Engineer: The target is a DUF3887 domain-containing protein from Sphingomonas. Its site combines helices, strands and loops, and the binder is a nanobody, with each chain numbered sequentially.

Target: MRLGLIAVAALTMTTAATGQTAEQGQYASQLRTMLTAVAGGTCPEALMGEGLLKACREQLPQMAPAIKAAGAIQSVKLDKAQDANGQRYEKYTVSFASGKPSTWVIGGLKDGRFEAVYSLGD

Starting nanobody: DVQLVESGGGLVQPGGSLRLSCAASGFTLSSYTNGWFRQAPGKEREFIGAIQKGSGKTYYAVSEKGRFTISRDNSKNTLYLQMNSLRPEDTAVYYCAAIYAGGFFRPPAFAYQYWGQGTLVTVSS

Modelled complex:
Amino acid sequence: MRLGLIAVAALTMTTAATGQTAEQGQYASQLRTMLTAVAGGTCPEALMGEGLLKACREQLPQMAPAIKAAGAIQSVKLDKAQDANGQRYEKYTVSFASGKPSTWVIGGLKDGRFEAVYSLGD
Amino acid sequence: DVQLVESGGGLVQPGGSLRLSCAASGFTLSSYTNGWFRQAPGKEREFIGAIQKGSGKTYYAVSEKGRFTISRDNSKNTLYLQMNSLRPEDTAVYYCAAIYAGGFFRPPAFAYQYWGQGTLVTVSS
């Protein structure tokens, strides 16, 4: 029946709701920027809250060469988002050209700056 | 069976010193980033400082003014917090914690995986 075919067309319109792995996370570009800057030997002050910036600067001598050695970032894929203490945190799998993917968490955004970025070991 | 046990808390007069210990069993402390936290009654848990996985480098909260020193004895699988020039506002329950992280940056308290039960430090005249 032609009316049944119209219903099939309506079903194709409903797929827009299921395409919402668009919740790819809010912080992927900032995480990429931070890791890229650190590989280049700098702590991006505009993205880092006071505590995070202090930690970055203290850790930069060992962190910069380690991240640089991993190579170019190939992807930043959201694994999970959660809220803790009224702040959003996002967990990403970051793929690098020379090694296994690594897991990073970024969050605690306040006034345009993050309070937390850290790697998870394996 | 993983366990962290703090000890060394107690009553101390202002200006005094105290060394807290955190003995780990069931895992190797140096394979984790190890942190010290404290919580005064009615307040949020506060980060004091941590010692990095592997490297053993220490880093401290921005508010820390150099009165506290973190160290680790790998042969005893024990973490230490040396506290000097103690003040009444240092009164709190002190916790050690561990996270299996690469040691980069500063994980928030909720991310730490293993916690001790705490040891009470009271600084009073």

Analyst: Every structure and effect on binding here comes from computation rather than experiment. The nanobody mainly uses its CDR3 loop, pairing backbones with target S119 and G121 and resting F105 among hydrophobic side chains.

Engineer: What does the binder change F105Y do?

Analyst: The prediction is about level, so phenylalanine stays. It contacts target M48, L52, C56, M63 and W104, among others. Tyrosine instead lies against target G51, L52 and A55, while binder F104 picks up target V38, L52 and V117, perhaps compensating.

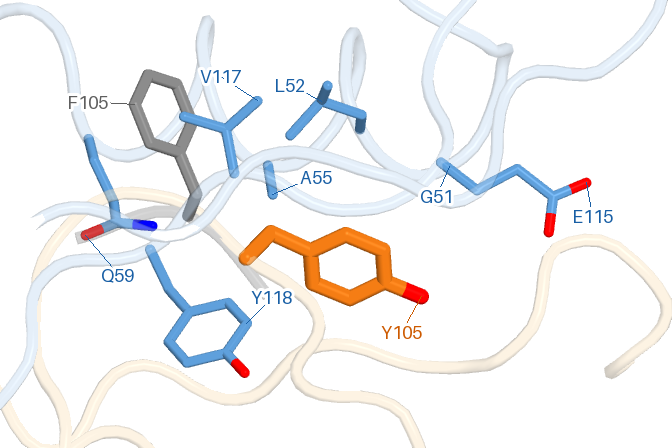
F105Y is shown near target G51, L52 and A55, with the old side chain gray, the new one orange and target residues blue. Here and below, any dashes link polar atoms that lie close in one sampled model; only those that persist from model to model count as bonds in the text.

Engineer: And Y59L/F110W?

Analyst: This candidate is predicted to bind about as well and is not kept. In CDR2, leucine meets target A55, where tyrosine only grazed E58 and Q59. Tryptophan retains target A84 and Y89, reaches Q82 and hydrogen-bonds to Y89, without a net benefit for the pair.

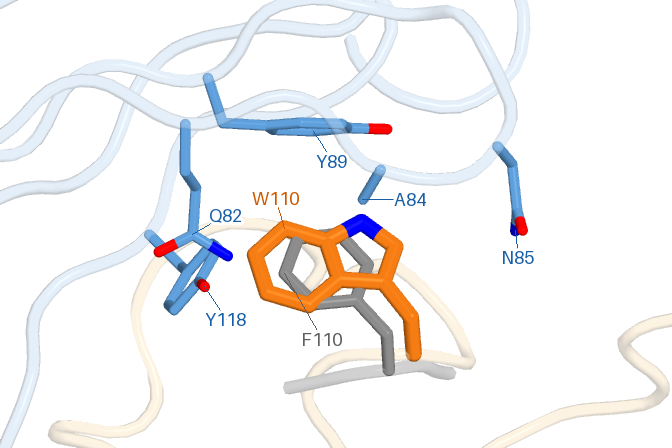
F110W is shown with target Q82, A84 and Y89.

Engineer: What about G102S/R106L, both in CDR3?

Analyst: It comes out far ahead in the prediction and becomes the best design so far. Arginine only skimmed the surface, whereas leucine sits against target G51 and L52 and pairs backbones with V117. Serine keeps the pairing with target S119 and adds another hydrogen bond there. Leucine plausibly suits this nonpolar patch, but neither change is isolated.

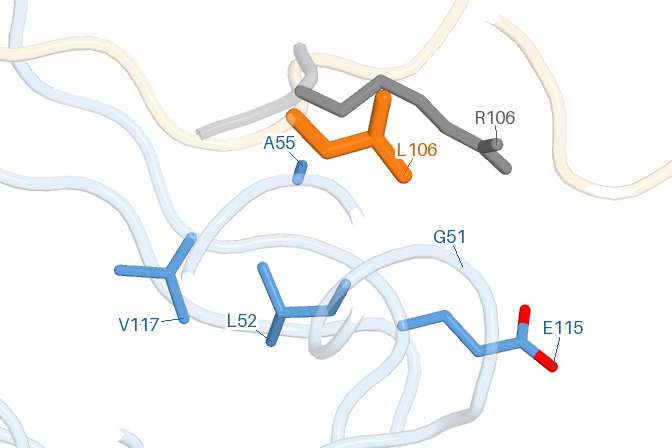
R106L appears beside target G51, L52 and V117.

Engineer: Building on that, how does K53P/Y100L fare?

Analyst: It is expected to hurt. Leucine keeps the backbone pairing with target G121 but loses tyrosine's packing and hydrogen bond with D122. Binder position 53 has no stable contact either way, though proline might constrain CDR2.

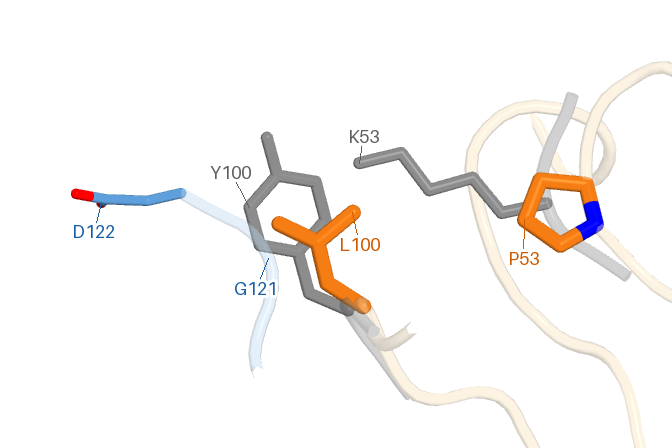
Y100L and K53P are shown with target G121 and D122.

Engineer: What happens with G103L?

Analyst: It underperforms in silico. This position's backbone hydrogen bond moves from target S119 to Q59, and binder K57 trades target Q62 for E58. A bulky replacement for glycine may shift how the loop sits.

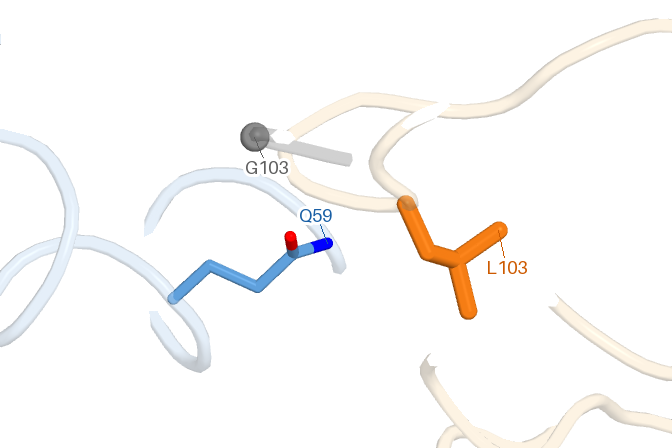
G103L is shown near target Q59, with the old binder laid onto the new pose.

Engineer: And Q52T/F105L?

Analyst: That candidate is much less likely to bind, by the model. Threonine loses glutamine's hydrogen bond to target Q62. Leucine gives up phenylalanine's whole hydrophobic pocket and merely brushes target Q59. Either loss could contribute.

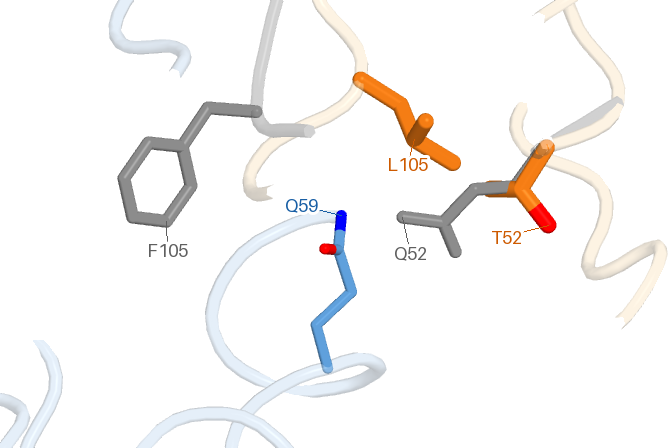
F105L and Q52T appear with target Q59, the old binder overlaid on the new pose.

Engineer: What does F110S do alone?

Analyst: The design is predicted to bind far more weakly. Phenylalanine rests on target A84 and Y89, while serine hardly reaches R2 and A84. In this sequence, the ring's packing seems important.

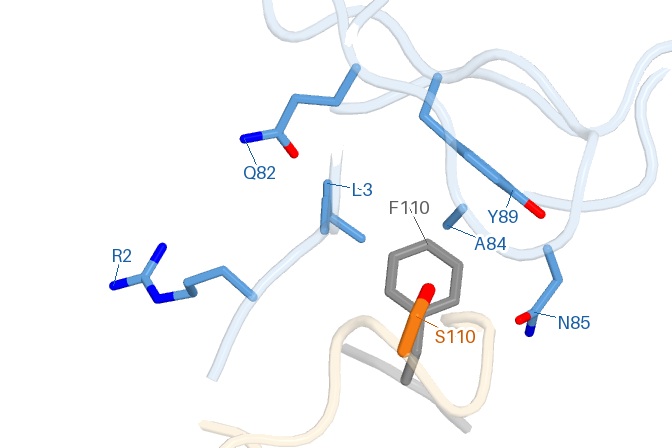
F110S is shown with target R2, A84 and Y89.

Engineer: How about K57S in CDR2?

Analyst: Predicted binding barely moves, so lysine stays. Packing against target Q62 becomes a hydrogen bond, and binder Y59 settles against target A55 and E58. It looks like an even exchange.

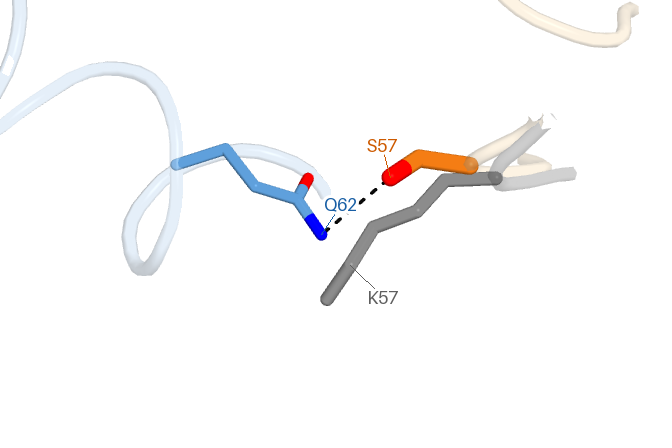
K57S appears beside target Q62.

Engineer: And K57G/G103A?

Analyst: It roughly ties in silico and is not carried forward. Glycine nearly loses contact with target Q62, while alanine keeps the backbone hydrogen bond to target S119 and adds packing against W104. A methyl group apparently fits here.

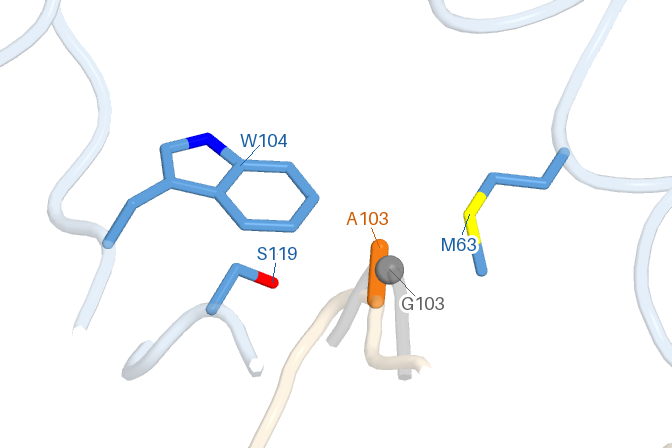
G103A is shown with target M63, W104 and S119.

Engineer: What comes of F105L/P108T?

Analyst: It falls far behind in the prediction. Beforehand, phenylalanine fills the pocket and proline lies against target Y89, A116 and Y118. The candidate has no reliable modelled placement, so its contacts cannot explain the drop.

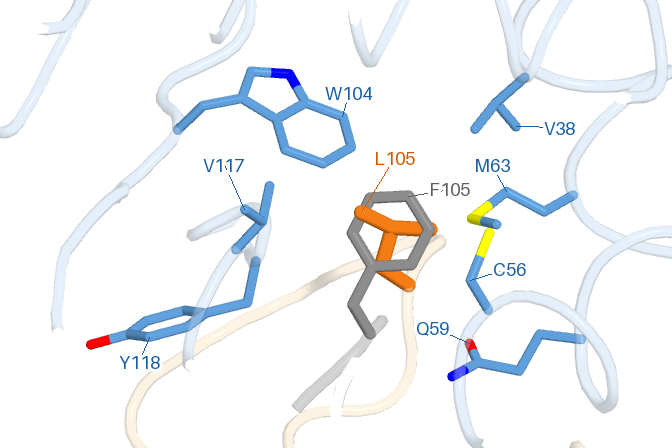
F105L is drawn with target V38, C56, M63 and W104.

Engineer: And T58M/F105L?

Analyst: Weaker binding is predicted. Binder position 58 only grazes target E58 with either side chain. Leucine keeps target L52, C56, M63 and V117 but misses V38 and W104, suggesting that it fills the pocket less fully than a ring.

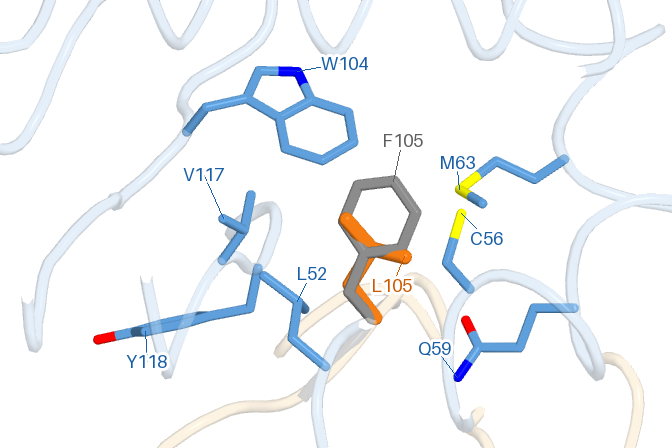
F105L appears among target L52, C56, M63 and V117.

Engineer: What about A101W/F105Y?

Analyst: The pair is expected to hurt greatly. Alanine lies just at the edge of target S119, L120 and G121, and the new arrangement is too uncertain to describe. Since F105Y was neutral in the starting sequence, tryptophan's bulk is a suspect, though unproven.

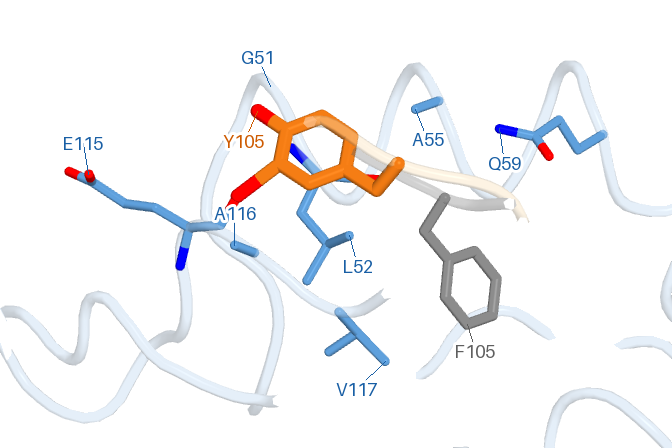
F105Y is drawn with target G51, L52, A55 and V117.

Engineer: How does G103L/F110N compare?

Analyst: It underperforms badly in silico. Leucine touches target M63 and hydrogen-bonds to S119 through its backbone, but asparagine loses the ring's packing on target A84 and Y89. Binder L106 also loses its backbone pairing with target V117, so the disturbance seems to spread along CDR3.

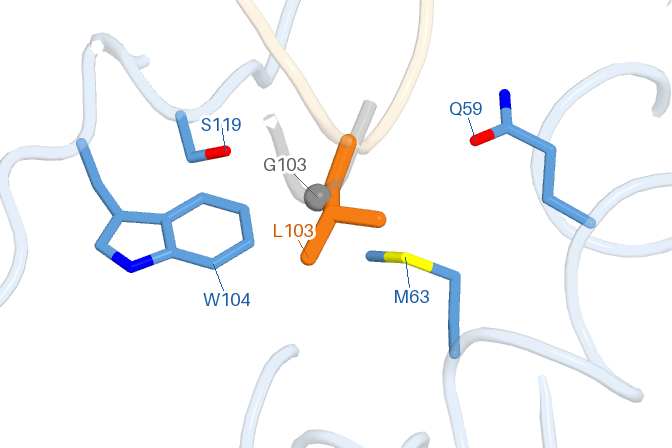
G103L is shown with target M63, W104 and S119.

Engineer: And F104Y?

Analyst: This candidate is predicted to bind more tightly and becomes the best design so far. Phenylalanine contacted target Q59, whereas tyrosine lies against M63 and A66. Binder G103 gains a backbone hydrogen bond to target Q59, and binder F105 reaches target M48. The benefit may come from reseating the loop, as no partner for the hydroxyl is evident.

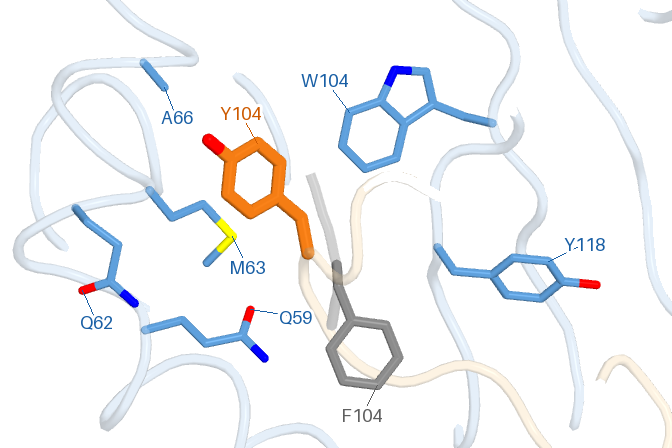
F104Y appears with target Q59, M63 and A66.

Engineer: From there, what does L106R/F110S do?

Analyst: By the model, binding becomes far less likely. Arginine preserves the backbone pairing with target V117 but loses leucine's contacts with G51, L52 and A55. Serine leaves target A84 and Y89, so nonpolar packing is lost at both positions.

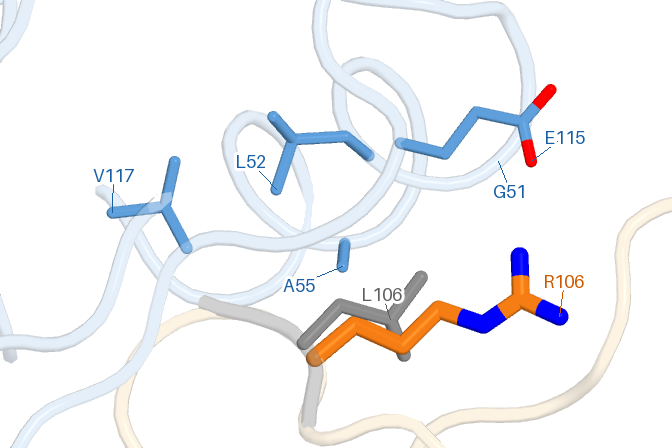
L106R is shown with target G51, L52, A55 and V117.

Engineer: What about P107M/F110H?

Analyst: The prediction puts it far behind. It replaces the proline against target Y118 and the phenylalanine against target A84 and Y89. Losing proline might loosen the loop, but there is no dependable pose to show new contacts.

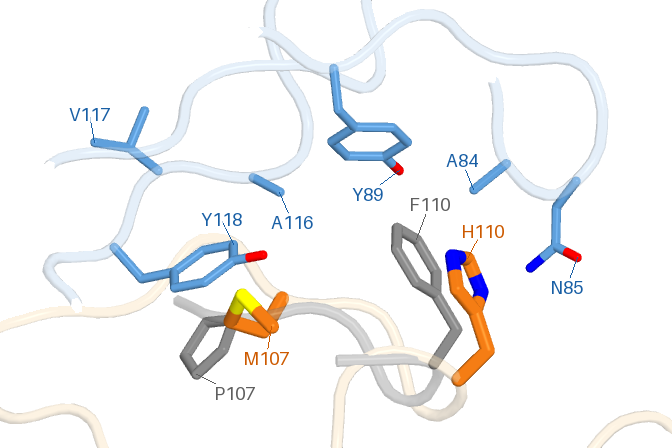
P107M and F110H are laid onto the earlier design's pose, near target A84, Y89 and Y118.

Engineer: And T33A/F110S?

Analyst: It outperforms the best design so far in silico, and both changes are kept. Position 33, in CDR1, has no lasting target contact before or after. Serine trades packing on target A84 and Y89 for a faint touch of N85 and Y89. Binder Q52 gains a hydrogen bond to target Q59, but binder S102 and G103 lose backbone hydrogen bonds. These contacts do not explain the gain. Alanine may act indirectly, though Y104 was also absent from the binder when F110S appeared alone.

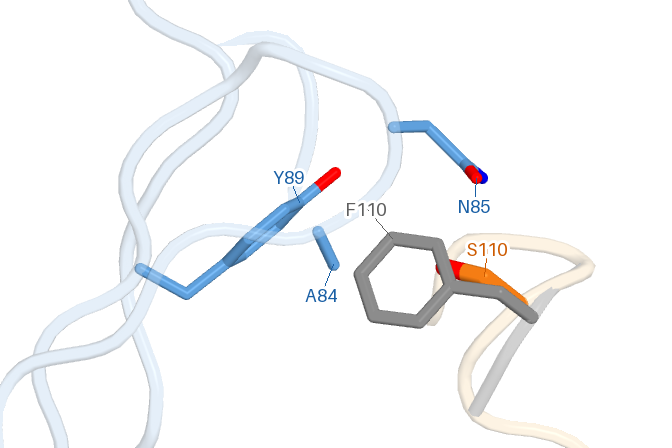
F110S is shown with target A84, N85 and Y89.

Engineer: Which design ranks highest overall?

Analyst: That last candidate, carrying T33A/G102S/F104Y/R106L/F110S. It comes out far ahead of the start in the prediction, with a confidently modelled interface.

Final nanobody: DVQLVESGGGLVQPGGSLRLSCAASGFTLSSYANGWFRQAPGKEREFIGAIQKGSGKTYYAVSEKGRFTISRDNSKNTLYLQMNSLRPEDTAVYYCAAIYASGYFLPPASAYQYWGQGTLVTVSS

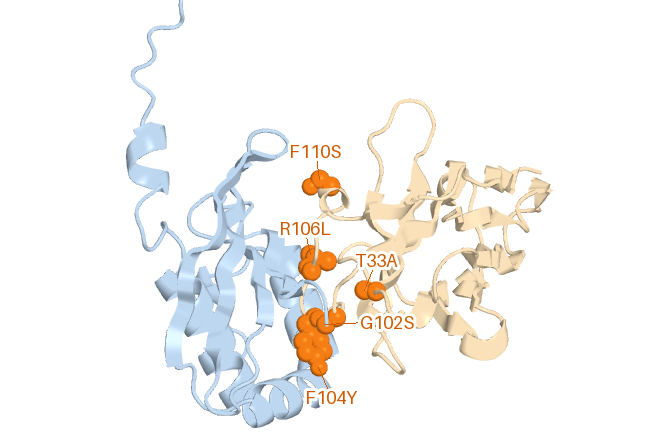
The whole final complex shows the target in pale blue, the binder in pale orange and side chains that differ from the start as orange spheres.

Engineer: So what does this target want from a binder?

Analyst: The predictions favor a hydrophobic CDR3 held by backbone pairing to target V117 and G121. Binder F105 supplies a ring for the pocket that includes target V38, L52, M63 and W104. Beside it, they favor tyrosine at binder position 104, against target M63 and A66, and leucine at binder position 106, against target G51, L52 and A55. Binder P107 and P108 cover target Y118, while binder Q52 offers polar contacts to target Q59 and Q62.

They disfavor leucine at binder position 103 and, judging from paired changes, leucine at 100 or 105, arginine at 106 and replacing either proline. Position 57 tolerates small residues. Position 110 depends on context: removing its ring is predicted to be costly in every candidate that does so except the one combining F110S with T33A and F104Y.